Edits to a minibinder against a probable acyl carrier protein

Target, a probable acyl carrier protein: MTDQQLDYQVTVEELSALMKRTAGVHVDPVTLRQQADDGFDTFGLDSLGLLGIVAELEKRYGLGLPEQAERCKTPADFLALVNGALKTGV

Starting binder: SLSPAELAERLIQGLLRSLDEVLEKFIEKYGKNKKVEKRLKQAYKRAIKENLDDVRSEEDVRRAADELYEELERVVEEELAEQAANQ

This is the structural model for those sequences.
């Protein structure tokens, strides 16, 4: 139990919007949630597109994200890694 | 006709495409050196952070891409100089 929780959390909705904005990849949030264990490549997102999403998130949240974030294979792994980093600030 | 938001989205897409092209050229040539690759990617992320909300024209896209290219050249030049000094 913690007395305070940070408000920083990347949602499936936010990721869907970033994939559209940075890579032109159109996957609605419902589909993305249902297929979160599928590889980013099945949606048409490549590693540079993912790096661009990382850059936008770093700007939005004011934090550096781990290098591993740009190499995540699936949305589920990406969200878990990024949200873990946002909670710890490291 | 496109709304102002749709025009901004197209410029942002063009910016990201142009910056990607620049980074890919340097990664292809120098990316096997992990220290160089890391620095190239950091410069790329800075370029996105500096330009994403400020791009208003095709000229802005071209300027941002030129600036990234110059920064990546400096990164490579600095790394090559450091390696020569450490021989």
């Amino acid at each position: 139990m913690t007395d305070q929780q940070l408000d920083y959390q990347v949602t499936v909705e936010e990721l869907s919007a970033l994939m559209k904005r940075t890579a032109g990849v159109h996957v609605d949030p419902v589909t993305l949630r249902q297929q979160a264990d599928d590889g980013f490549d099945t949606f048409g997102l490549d590693s540079l597109g993912l790096l661009g999403i990382v850059a936008e998130l770093e700007k939005r949240y004011g934090l550096g994200l781990p290098e591993q974030a740009e190499r995540c294979k699936t949305p589920a792994d990406f969200l878990a890694l990024v949200n873990g980093a946002l909670k710890t600030g490291v | 006709s496109l709304s102002p938001a749709e025009l901004a989205e197209r410029l942002i897409q063009g910016l990201l495409r142009s910056l990607d092209e620049v980074l890919e050229k340097f990664i292809e040539k120098y990316g096997k050196n992990k220290k160089v690759e890391k620095r190239l990617k950091q410069a790329y992320k800075r370029a996105i952070k500096e330009n994403l909300d400020d791009v208003r024209s095709e000229e802005d896209v071209r300027r941002a891409a030129d600036e990234l290219y110059e920064e990546l050249e400096r990164v490579v030049e600095e790394e090559l100089a450091e390696q020569a000094a450490n021989q």

All structures and outcomes here are computational predictions, not measurements.

1. Does E9Q with K49G help or harm predicted binding? Result: Neither, really, so the starting binder remains the template, the best design so far. In binder helix 1, E9 only grazes target R21, while Q9 hydrogen-bonds to its backbone. In helix 2, G49 loses the lysine's packing and salt bridge to target E58 but keeps the backbone hydrogen bond to target K59. These changes may be minor or may cancel out.

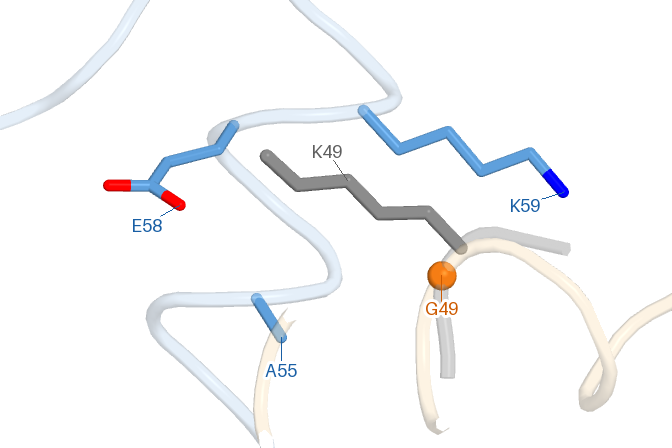
K49G beside target A55, E58 and K59, with the old side chain gray, the new orange and target residues blue. The close-ups each come from a single predicted structure, whose polar contacts are dashed; the description keeps to bonds found in a majority of the models.

2. After L40G, is the binder expected to attach better? Result: No, about as before, and the template stays. Neither leucine nor glycine at this helix 2 position makes lasting contact with the target, which probably explains the indifference.

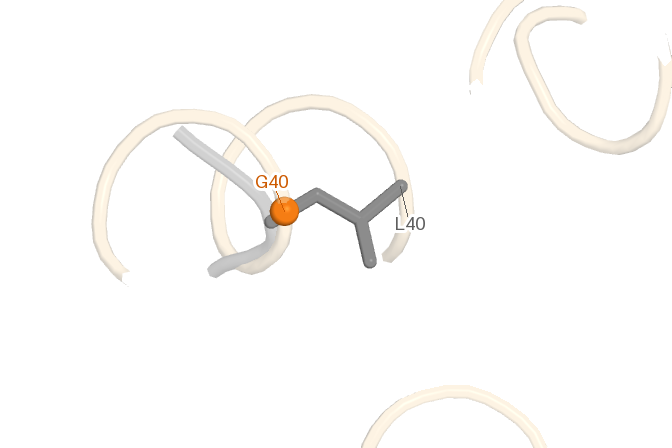
L40G, with no target residue near enough to draw.

3. Does Y44V with K45I tighten or loosen the modelled complex? Result: It loosens it greatly, and both edits are dropped. In helix 2, V44 loses the tyrosine's contact with target L51. I45 still touches target L51 and A55 but cannot form the lysine's salt bridge to target E58. Losing the ring, the charge or both could be responsible.

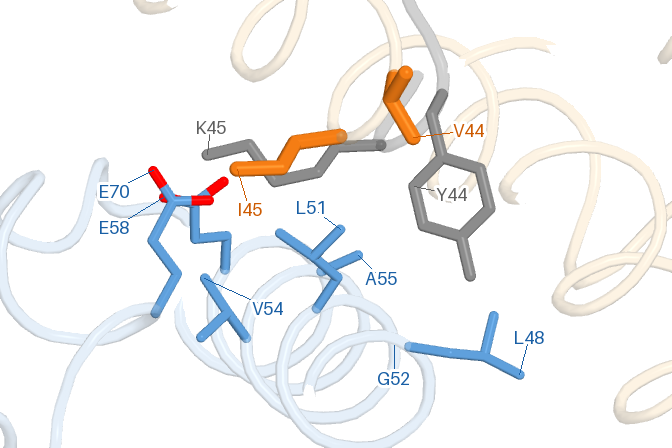
Y44V and K45I near target L51, A55 and E58.

4. Would the variant with E9N and L52D be preferred over the template? Result: No, neither is predicted to bind better. Binder N9, like E9, only brushes target R21. In the loop, L52 rests against target R21 and E56, whereas D52 forms a salt bridge with target K59 near the like-charged E56. Attraction and repulsion may offset each other.

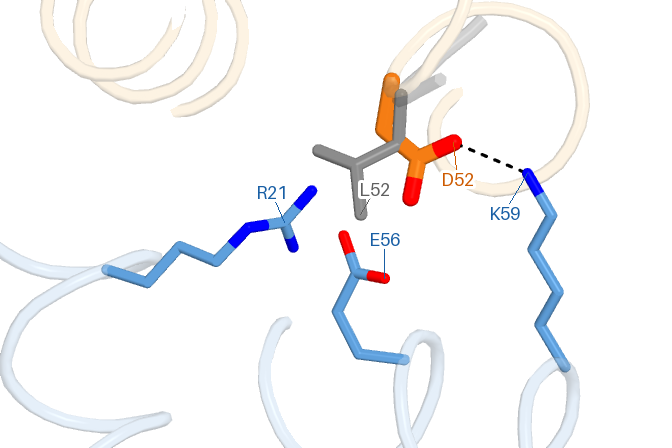
L52D among target R21, E56 and K59.

5. Does D53L help or harm predicted binding? Result: It harms it greatly, and the template stands. D53, in the binder's loop, forms salt bridges with target R21 and K59. With leucine there, the binder cannot be placed reliably, suggesting that a negative charge beside these basic residues helps anchor it.

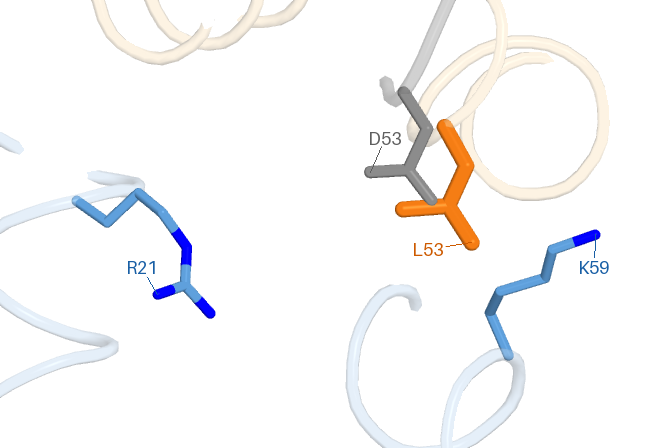
D53L beside target R21 and K59.

6. After K41R and K49W, is the binder expected to attach better? Result: No, far less well, and neither edit is kept. In the template, binder K41 touches target L51 and pairs with target E70, while binder K49 pairs with target E58. The variant has no dependable binding position. Its bulkier side chains may fit poorly, but neither can be singled out.

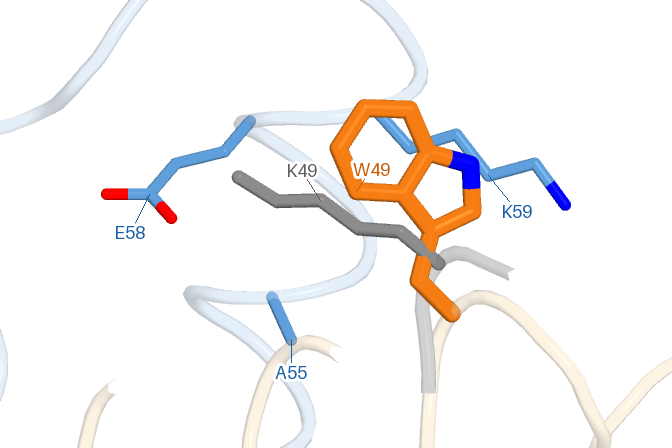
K49W near target A55, E58 and K59.

7. Does L16S with K41W tighten or loosen the modelled complex? Result: It loosens it severely, so the template is unchanged. Serine replaces a hydrophobic side chain lying against target T22, and tryptophan removes the charge that pairs with target E70. Either could matter, and the new complex is too uncertain to reveal contacts.

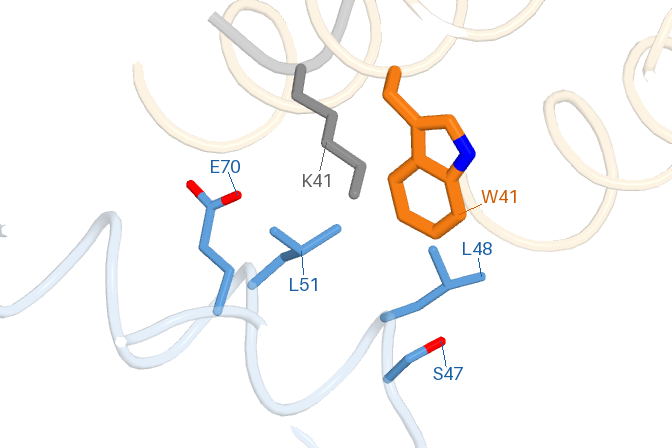
K41W near target L48, L51 and E70.

8. Would the variant with Y44F and I48V be preferred over the template? Result: Yes, it is predicted to bind better and becomes the template. Binder F44, lacking the tyrosine hydroxyl, keeps contact with target L51 and also reaches target G52. Binder V48 touches target A55 as isoleucine does. The trimmer hydrophobic pair may sit closer to this target helix, though their separate effects are unknown. The gain comes despite binder K38 losing its salt bridge to target E67.

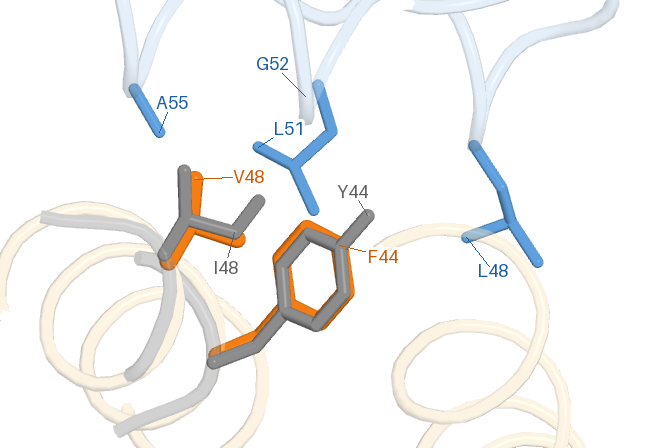
Y44F and I48V with target L48, L51, G52 and A55.

9. Does D20R help or harm predicted binding? Result: It helps, and R20 joins the template. Both side chains reach from helix 1 to target L48, but arginine adds a salt bridge with target D46. Offering this acidic residue an opposite charge likely explains the gain, even though binder E24 now lies near it too.

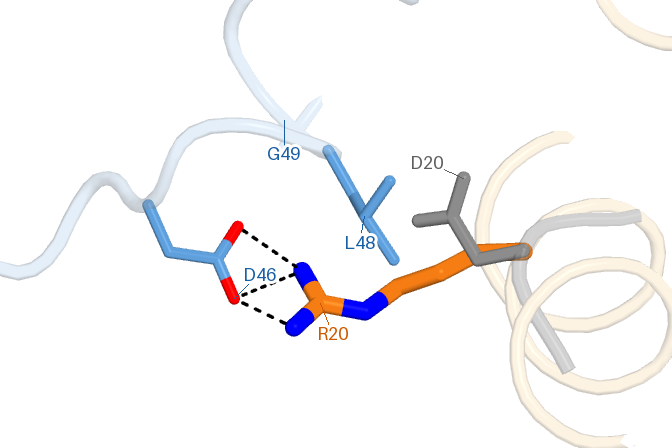
D20R beside target D46, L48 and G49.

10. After K41E, is the binder expected to attach better? Result: No, less well, so K41 stays. Glutamate still leans on target L51, but the salt bridge with target E70 gives way to neighboring negative charges. Binder K45 picks up a bridge to E70, apparently without making up the loss.

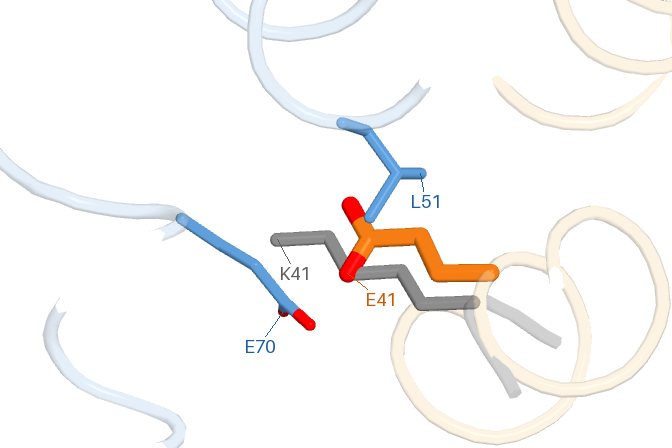
K41E beside target L51 and E70.

11. Does L16F with L52A tighten or loosen the modelled complex? Result: It tightens it, and both edits enter the template. Binder F16 keeps the leucine's contact with target T22 and extends to target G52 and E56. Binder A52 trades packing against target E56 and K59 for a backbone hydrogen bond to target R21, and binder D53 regains a salt bridge to R21 while nearing E56. The broader ring, a resettled loop or both may account for the gain.

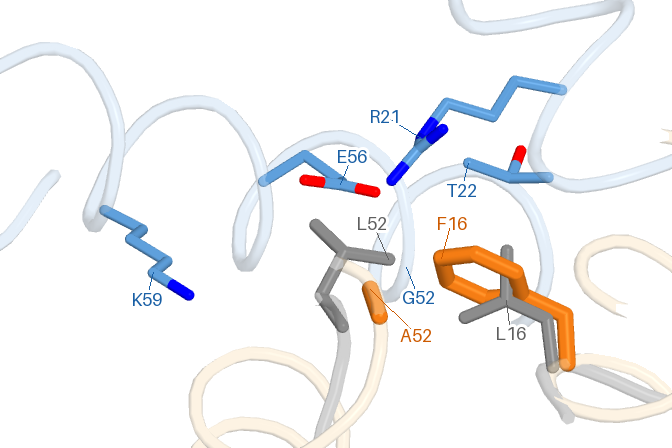
L16F and L52A with target R21, T22, G52, E56 and K59.

12. Would the variant with E24V and I27L be preferred over the template? Result: No, predicted binding is about equal, and neither edit is kept. In helix 1, V24 gives up most of the glutamate's contact with target L48, while L27 settles against that leucine, which I27 only skims. One contact seems to replace the other.

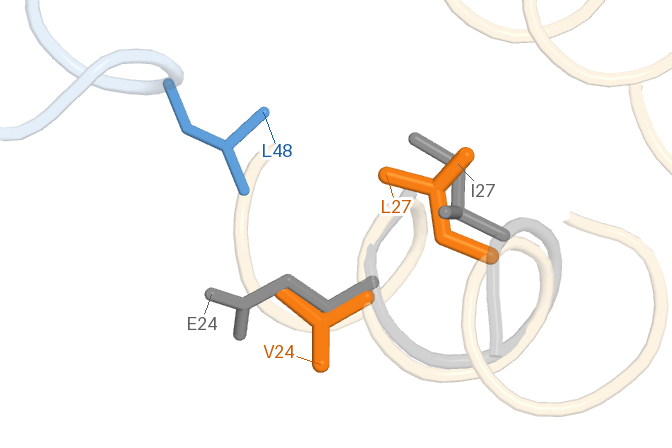
E24V and I27L around target L48.

13. Does I27Y help or harm predicted binding? Result: It harms it greatly and is discarded. Binder I27 lightly touches target L48, whereas tyrosine finds no stable contact and the binder shifts. Binder E9, I12 and Q13 lose their links to target K20 and R21. The ring may be too large for the original arrangement, though the contacts do not establish this.

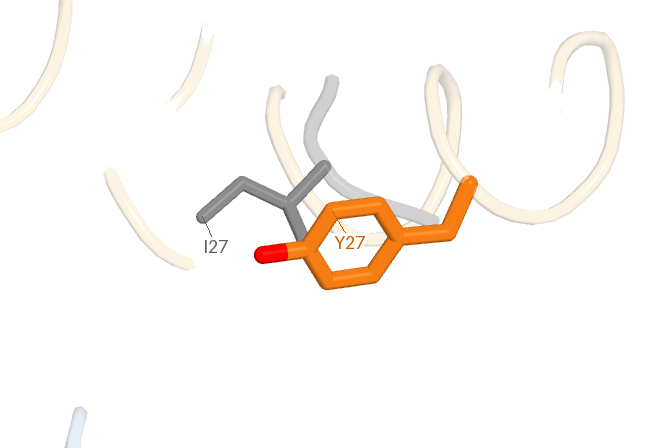
I27Y, with the old binder laid onto the new pose and no target residue near enough to draw.

14. After F16K and R20Y, is the binder expected to attach better? Result: No, far less well, and the template holds. Lysine puts a charge where the binder's ring covers target T22, G52 and E56, and tyrosine cannot form the arginine's salt bridge with target D46. Either could be costly, but no trustworthy complex emerges to show how.

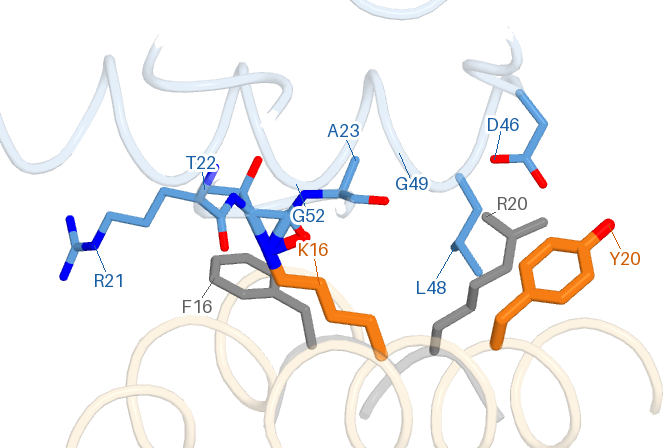
F16K and R20Y near target T22, D46, L48 and G52.

15. Does L23I with K45H tighten or loosen the modelled complex? Result: It loosens it, and both edits are dropped. Binder I23 meets target L48 more fully than leucine does. Binder H45 still touches target L51 and A55, but offers target E58 a hydrogen bond in place of a salt bridge. That exchange may contribute, as may helix 1 losing its links to target K20.

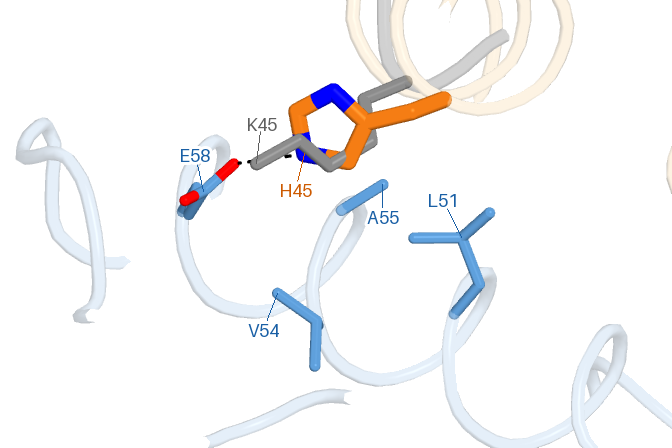
K45H near target L51, V54, A55 and E58.

16. Would the variant with K49Y and A52N be preferred over the template? Result: No, the template is predicted to bind better. Binder Y49 stays against target K59 but loses target A55 and the salt bridge to target E58. Binder N52 hydrogen-bonds to target E56 and K59, while both it and binder D53 let go of target R21. The new bonds apparently do not repay these losses.

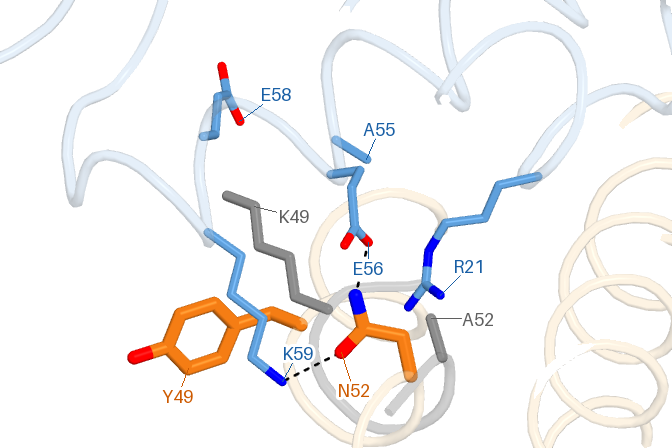
K49Y and A52N with target R21, A55, E56, E58 and K59.

17. Does F16S with K49M help or harm predicted binding? Result: It harms it greatly, and neither edit is kept. Binder S16 hydrogen-bonds to the backbone of target T22 but no longer reaches target G52 or E56. Binder M49 lacks the salt bridge to target E58, and binder R20 loses its bridge to target D46. Since K49G is tolerated in trial 1, the missing ring is the likelier cause, though neither edit is tested alone.

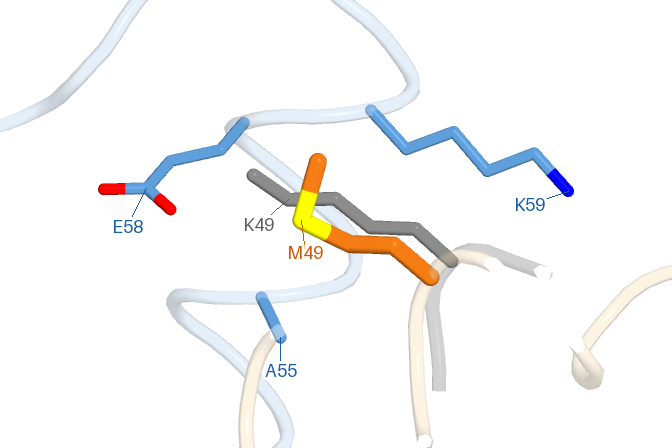
K49M beside target A55, E58 and K59.

The best design is the template from trial 11, carrying L16F, D20R, Y44F, I48V and L52A. It is predicted to bind far better than the start, with a confidently modelled interface.

Final binder: SLSPAELAERLIQGLFRSLREVLEKFIEKYGKNKKVEKRLKQAFKRAVKENADDVRSEEDVRRAADELYEELERVVEEELAEQAANQ

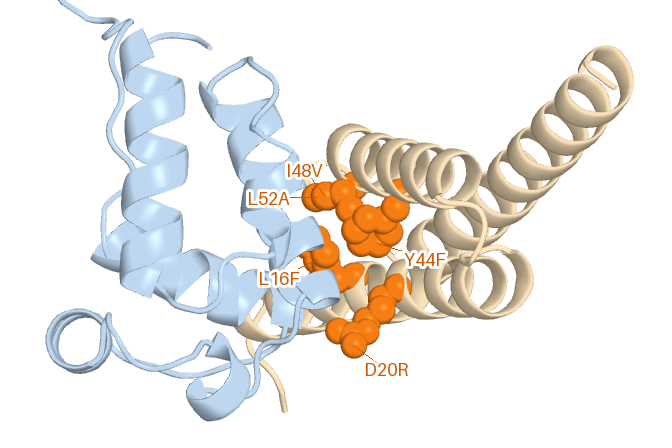
The final complex, with the target pale blue, the binder pale orange and side chains that differ from the start as orange spheres.

The predictions favor a hydrophobic center bordered by complementary charges. At the center, binder F16 covers target T22, G52 and E56, binder F44 meets target L51 and G52, and the compact V48 rests on target A55. A small alanine suits binder position 52, whose backbone bonds to target R21. These edits arrive in pairs, so their individual worth is uncertain.

Around that center, single edits support positive side chains at binder positions 20 and 41, facing target D46 and E70, and a negative one at 53, facing target R21 and K59. Less direct evidence favors binder K45 opposite target E58, and keeping helix 1 against target K20 and R21.

The predictions argue against removing or reversing those charges and against tyrosine at binder position 27. Paired edits also caution against serine or lysine at 16 and against losing the ring at 44.